# Side-chain changes in a nanobody designed against a thermonuclease family protein

The target is a thermonuclease family protein from Alphaproteobacteria.

Target sequence, possibly a single domain: MILRLTVLLILTSNASLANDRVTVIDGDTIKYGTTRIRLKEIDAPELGQECKNKTTGFTFDCGEKSKKTLLQLMQSRSIRCKYDARDDKYGRKLGTCFAGELNLNAAMISKGWAVTPDGYPSQYRLLEYGAKEAGRGIWETIFIHPREWRKFKK

Starting nanobody (VHH), numbered sequentially: QVQLVESGGGLVQAGGSLRLSCTASGYIRSIDDMAWYRQAPGKERELVAAIFKGGSTIYADSVKGRFTISRDNTKNTVSLQMDSLKPEDTAVYYCNAAADISDLGYLSMFWGQGTQVTVSS

All structures and shifts in binding are computed, not measured.

## p.Phe52Tyr

The p.Phe52Tyr variant is predicted to bind the target worse than the starting design, which remains the current lead. Binder Phe52, in CDR2, lies against the target's helical residues Tyr129, Gly130 and Glu133. Tyrosine adds a hydroxyl that may be hard to accommodate there, but the mutant has no reliable pose in which to check this.

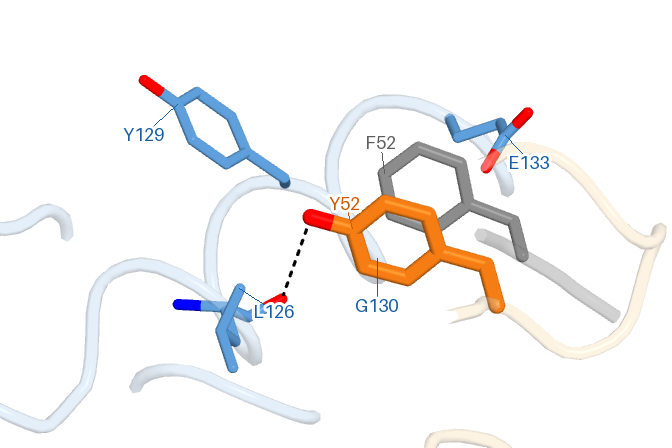
Close-up of p.Phe52Tyr with target Leu126, Tyr129, Gly130 and Glu133, showing the old side chain in gray, the new one in orange and target residues in blue. These views use one predicted model apiece and draw its polar contacts as dashes; a bond that most other predictions lack is treated as absent in the text.

## p.Ser56Gln

The p.Ser56Gln mutant is expected to bind less avidly than the current lead and is set aside. Ser56, in the binder's CDR2, donates a hydrogen bond to target Glu133. Glutamine can also donate hydrogen bonds, but this complex cannot be modelled with confidence, so the cause of the decline is unresolved.

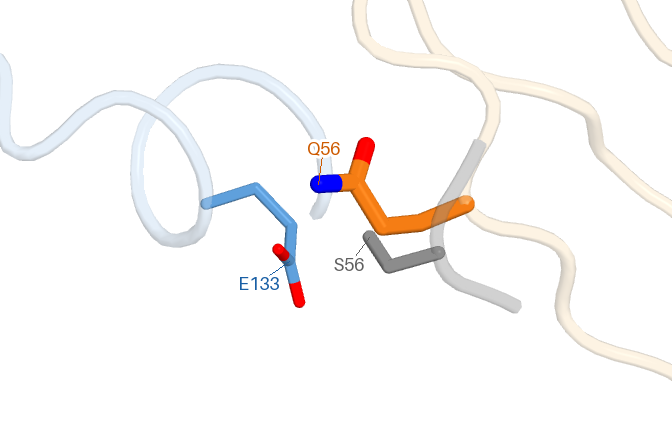
Close-up of p.Ser56Gln with target Glu133.

## p.Met109Trp

Predicted binding by the p.Met109Trp variant trails that of the current lead, which is retained. The flexible Met109 of the binder's CDR3 rests against target Tyr124 and Leu127. A rigid, bulky indole may not fit the same space, although no dependable placement of the mutant is available to confirm a clash.

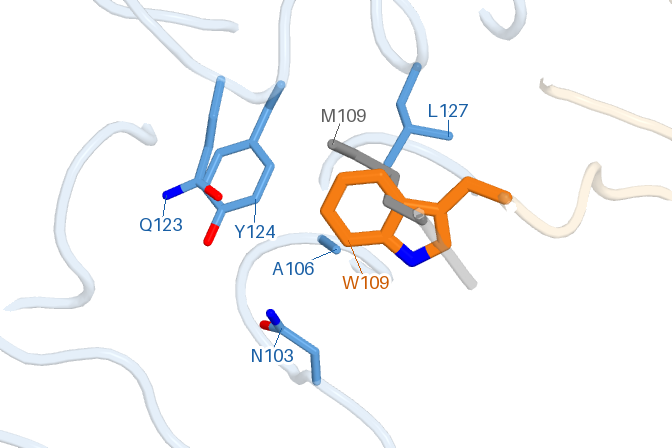
Close-up of p.Met109Trp with target Asn103, Ala106, Gln123, Tyr124 and Leu127.

## p.Phe52Leu

With p.Phe52Leu, the binder is predicted to hold the target far more strongly, and this mutant becomes the current lead. Leucine keeps the contacts with target Tyr129 and Glu133 and gives up the one with Gly130. Binder framework residue Tyr37, hydrogen-bonded to the backbone of target Leu126 in the starting design, gains bonds to the backbones of Gln123 and Arg125 and also packs against Gln123. A smaller, nonaromatic side chain at position 52 may let the nanobody settle more closely onto the helix.

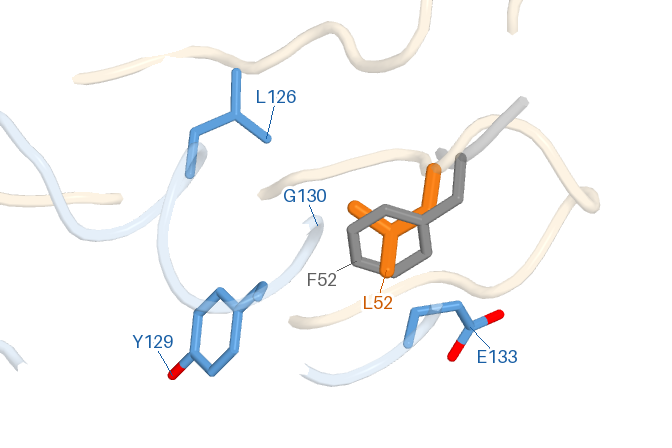
Close-up of p.Phe52Leu with target Leu126, Tyr129, Gly130 and Glu133.

## p.Ile58Tyr

The p.Ile58Tyr variant is modelled as a better binder than the current lead and replaces it, carrying Leu52 forward. At this CDR2 position, both isoleucine and tyrosine contact target Tyr129. A longer side chain without isoleucine's branch near the backbone may cover that ring more effectively, though the unchanged contact partner does not itself explain the gain.

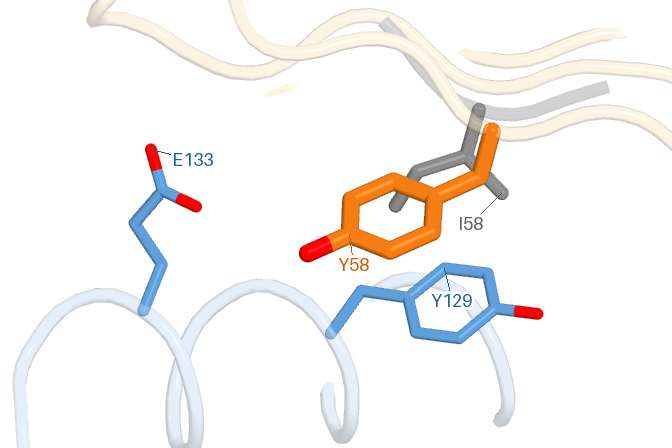
Close-up of p.Ile58Tyr with target Tyr129 and Glu133.

## p.Asp32Lys

The p.Asp32Lys mutant is expected to bind more avidly than the current lead, and the change is kept alongside Leu52 and Tyr58. Binder Asp32, in CDR1, forms a salt bridge with target Arg136 in the starting design but only grazes it by this stage. Lysine makes no stable contact with the target. Instead, CDR3 gains two contacts: binder Ala98 with target Leu126, and binder Tyr106 with target Ala107. The benefit therefore appears indirect, perhaps arising from a small shift in the loops.

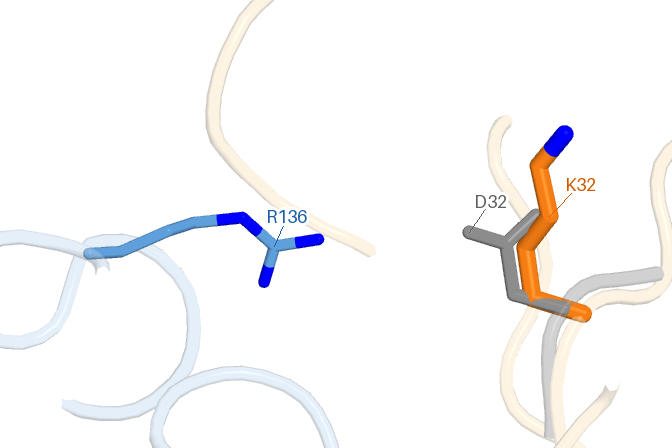
Close-up of p.Asp32Lys with target Arg136.

## p.Tyr106Phe

Computed binding by the p.Tyr106Phe variant resembles that of the current lead, so tyrosine stays. In the binder's CDR3, Tyr106 touches target Leu102 and Ala107, whereas phenylalanine touches Leu73, Leu102 and Lys111. Two backbone-mediated hydrogen bonds disappear, between binder Tyr37 and target Arg125 and between binder Leu107 and target Ser110. The new packing may offset these losses, and the hydroxyl seems dispensable.

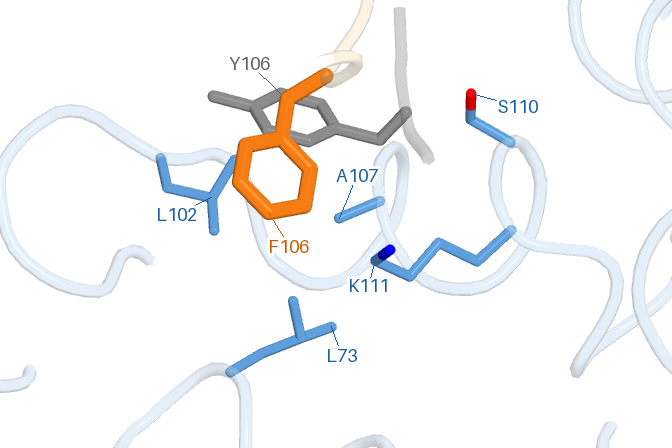
Close-up of p.Tyr106Phe with target Leu73, Leu102, Ala107, Ser110 and Lys111.

## p.Leu107Pro

If the binder carries p.Leu107Pro, it is predicted to bind about as strongly as before, and the change is not adopted. The backbone of CDR3 residue Leu107 hydrogen-bonds to target Ser110. Proline, which has no amide hydrogen, instead presses its ring against target Ser110 and Leu127, while binder Tyr106 loses contact with target Ala107. Packing appears to compensate for the missing bond.

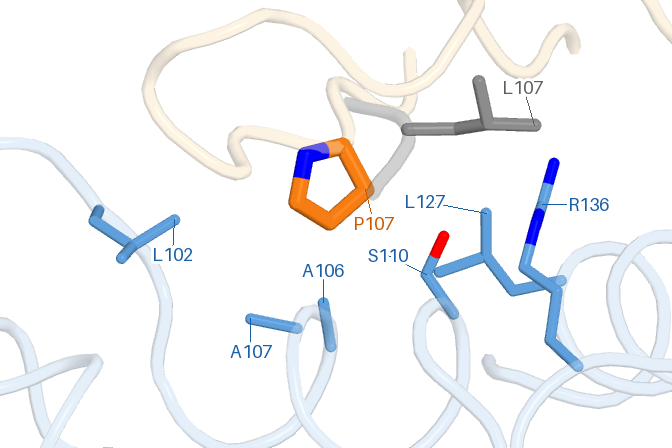
Close-up of p.Leu107Pro with target Leu102, Ala106, Ala107, Ser110, Leu127 and Arg136.

## p.Ser56Arg

The p.Ser56Arg variant and the current lead are predicted to bind about equally, and serine is retained. Arginine replaces the serine hydrogen bond to target Glu133 with a salt bridge. However, binder Tyr58, which also hydrogen-bonds to Glu133 in the current lead, loses that bond, so one interaction may simply displace another. Tolerance of arginine suggests that length alone does not explain the glutamine result, although that mutant has a different parent.

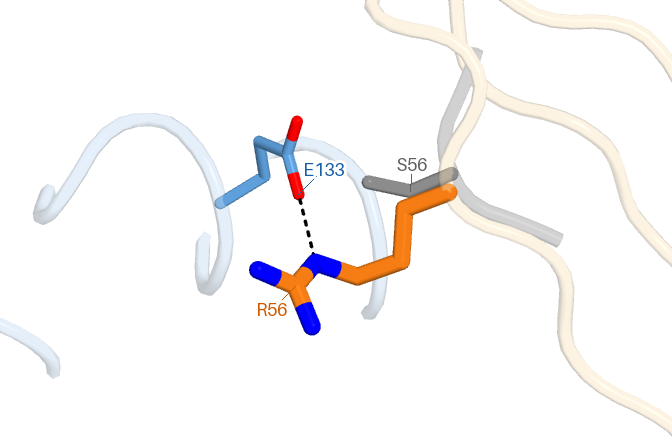
Close-up of p.Ser56Arg with target Glu133.

## p.Leu52Val

The p.Leu52Val mutant is expected to bind about as avidly as the current lead, which keeps leucine. Valine preserves the contacts with target Tyr129 and Glu133, but the surroundings rearrange. Binder Ser56 and Leu107 gain packing against target Glu133 and Ser110, respectively, and the binder's Thr57 backbone bonds to target Tyr129. Three binder-to-target contacts are lost: Leu47 with Tyr129, the Tyr58 hydrogen bond to Glu133, and Tyr106 with Ala107. Together, the position 52 variants suggest a preference for compact aliphatic side chains over aromatic rings.

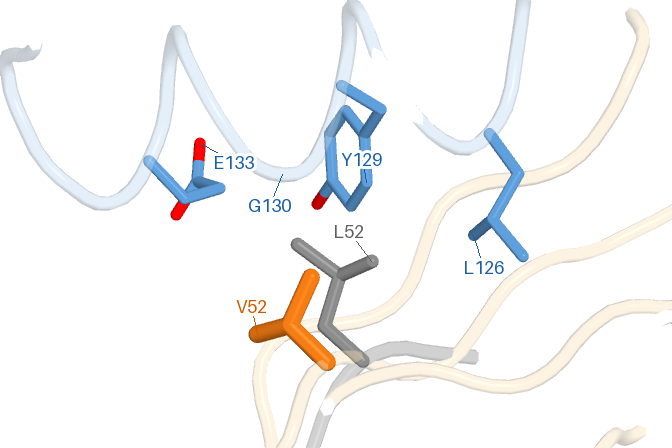
Close-up of p.Leu52Val with target Leu126, Tyr129, Gly130 and Glu133.

## p.Leu104Ser

Modelled binding by the p.Leu104Ser variant is comparable to that of the current lead, and the change is dropped. Binder Leu104, in CDR3, only brushes target Lys111, and serine has no persistent partner. Binder Tyr106 again loses contact with target Ala107. The leucine probably buries too little surface for its removal to matter.

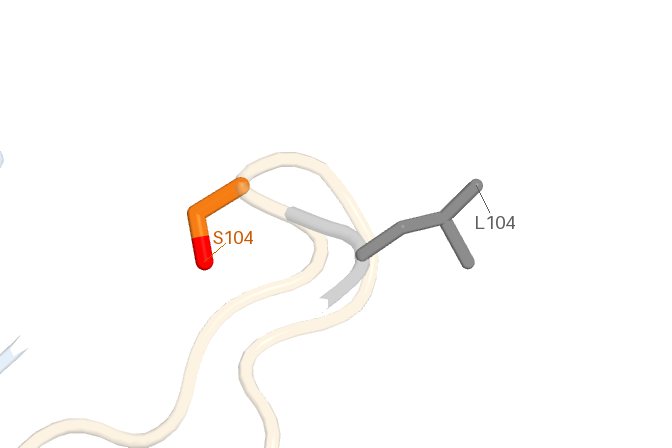
Close-up of p.Leu104Ser, with the old binder superimposed on the new pose and no target residue near enough to be drawn.

## p.Asp33Tyr

With p.Asp33Tyr, the binder is predicted to hold the target less strongly, so the current lead stands. Asp33, in CDR1, sits against target Leu126. Tyrosine keeps that contact, reaches target Leu127 and Gly130, and hydrogen-bonds to Arg136, while the binder's Thr57 backbone gains a bond to target Tyr129. Against this, binder Tyr37 and Ser56 lose their hydrogen bonds to target Arg125 and Glu133, and binder Leu47 separates from target Tyr129. The large ring may gain local contacts at the expense of the overall fit.

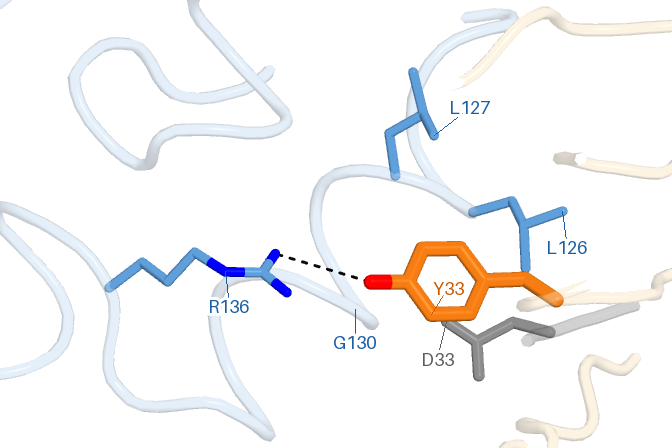
Close-up of p.Asp33Tyr with target Leu126, Leu127, Gly130 and Arg136.

## p.Gly105Tyr

The p.Gly105Tyr variant is computed to bind about as well as the current lead and is not carried forward. Gly105, in the binder's CDR3, makes only marginal contact with target Ser110, Lys111 and Arg136. Tyrosine likewise just skims Ser110 and Lys111, suggesting that its added bulk stays mostly outside the interface.

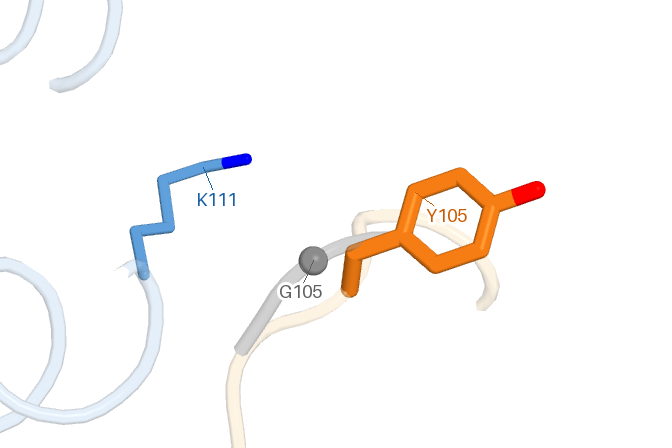
Close-up of p.Gly105Tyr with target Lys111.

## p.Tyr58Met

The p.Tyr58Met mutant is expected to match the current lead in binding, and tyrosine is kept. Methionine still packs against target Tyr129 but lacks the hydrogen bond to Glu133. Binder Leu52 gains contact with target Gly130, and the binder's Thr57 backbone bonds to target Tyr129. Meanwhile, binder Leu47, Ser56 and Tyr106 lose their interactions with target Tyr129, Glu133 and Ala107, respectively. Neither the ring nor the hydroxyl seems essential, consistent with reach toward Tyr129 being what distinguishes both residues from isoleucine.

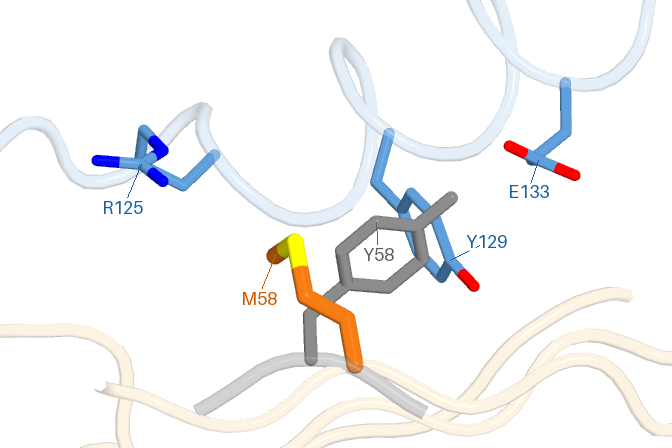
Close-up of p.Tyr58Met with target Arg125, Tyr129 and Glu133.

## p.Tyr106Val

Predicted binding by the p.Tyr106Val variant is similar to that of the current lead, which is unchanged. Valine keeps the contact with target Ala107 and exchanges Leu102 for Lys111. With tyrosine, phenylalanine and valine performing alike, this patch of the target appears to accept nonpolar surface in several shapes.

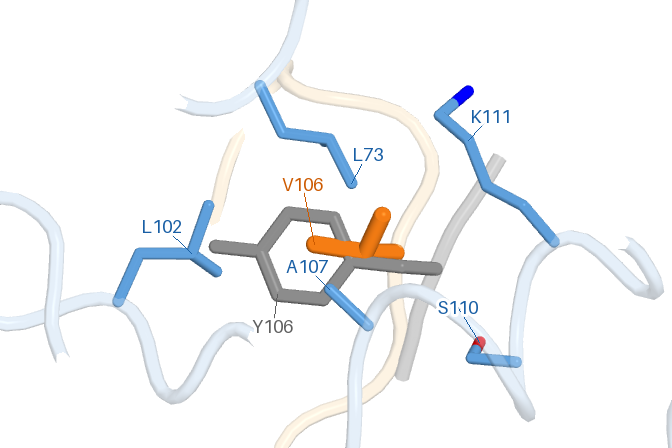
Close-up of p.Tyr106Val with target Leu73, Leu102, Ala107, Ser110 and Lys111.

## p.Leu104Phe

If the binder carries p.Leu104Phe, it is expected to bind about as strongly as the current lead, and leucine stays. Leucine has only a glancing contact with target Lys111, and phenylalanine does no more than graze Arg77 and Lys111. As with serine, the result suggests that this position is too peripheral for side-chain size to count.

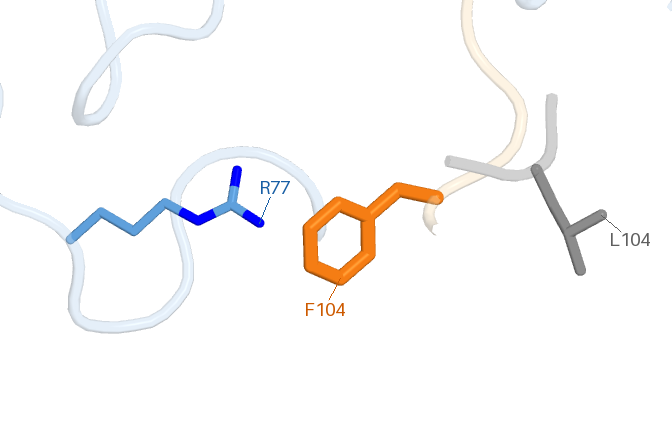
Close-up of p.Leu104Phe with target Arg77.

## Final design and the target's preferences

The best design combines p.Phe52Leu, p.Ile58Tyr and p.Asp32Lys. It is predicted to bind far better than the starting nanobody, and its interface is modelled with confidence.

Final sequence: QVQLVESGGGLVQAGGSLRLSCTASGYIRSIKDMAWYRQAPGKERELVAAILKGGSTYYADSVKGRFTISRDNTKNTVSLQMDSLKPEDTAVYYCNAAADISDLGYLSMFWGQGTQVTVSS

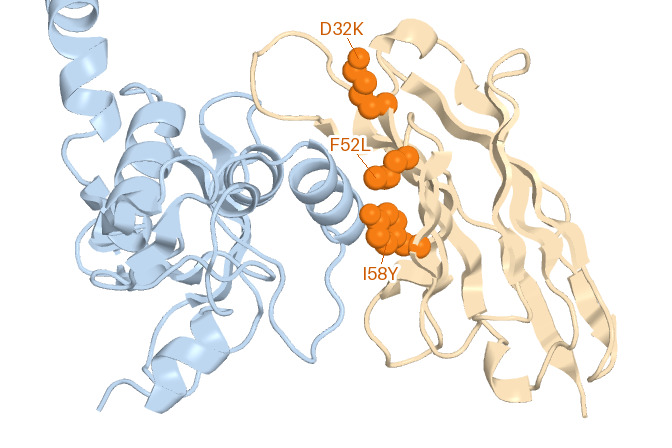
The whole final complex, with the target in pale blue, the binder in pale orange and side chains that differ from the start as orange spheres.

The predictions favor a binder that fits closely along the target helix running from Arg125 to Glu133 and the loop before it. Binder Asp33, Ala35, Tyr37 and Ala98 surround target Leu126, and Tyr37 hydrogen-bonds to the backbones of target Gln123, Arg125 and Leu126. Binder Leu47, Leu52 and Tyr58 cover target Tyr129, while Ser56 and Tyr58 bond to target Glu133. Binder Met109 meets target Tyr124 and Leu127, and framework residues Glu44 and Trp111 contact target Pro121 and Gln123.

On the binder, the favored side chains are leucine or valine at 52, tyrosine or methionine at 58, serine or arginine at 56, and the flexible methionine at 109. Lysine is preferred to aspartate at 32, apparently for indirect reasons. Position 106 accepts varied hydrophobic residues, 107 tolerates proline, and the changes tested at 104 and 105 make little difference. The predictions disfavor aromatic rings at 52, glutamine at 56, tryptophan at 109 and tyrosine at 33, where extra local contacts fail to make up for a poorer overall result.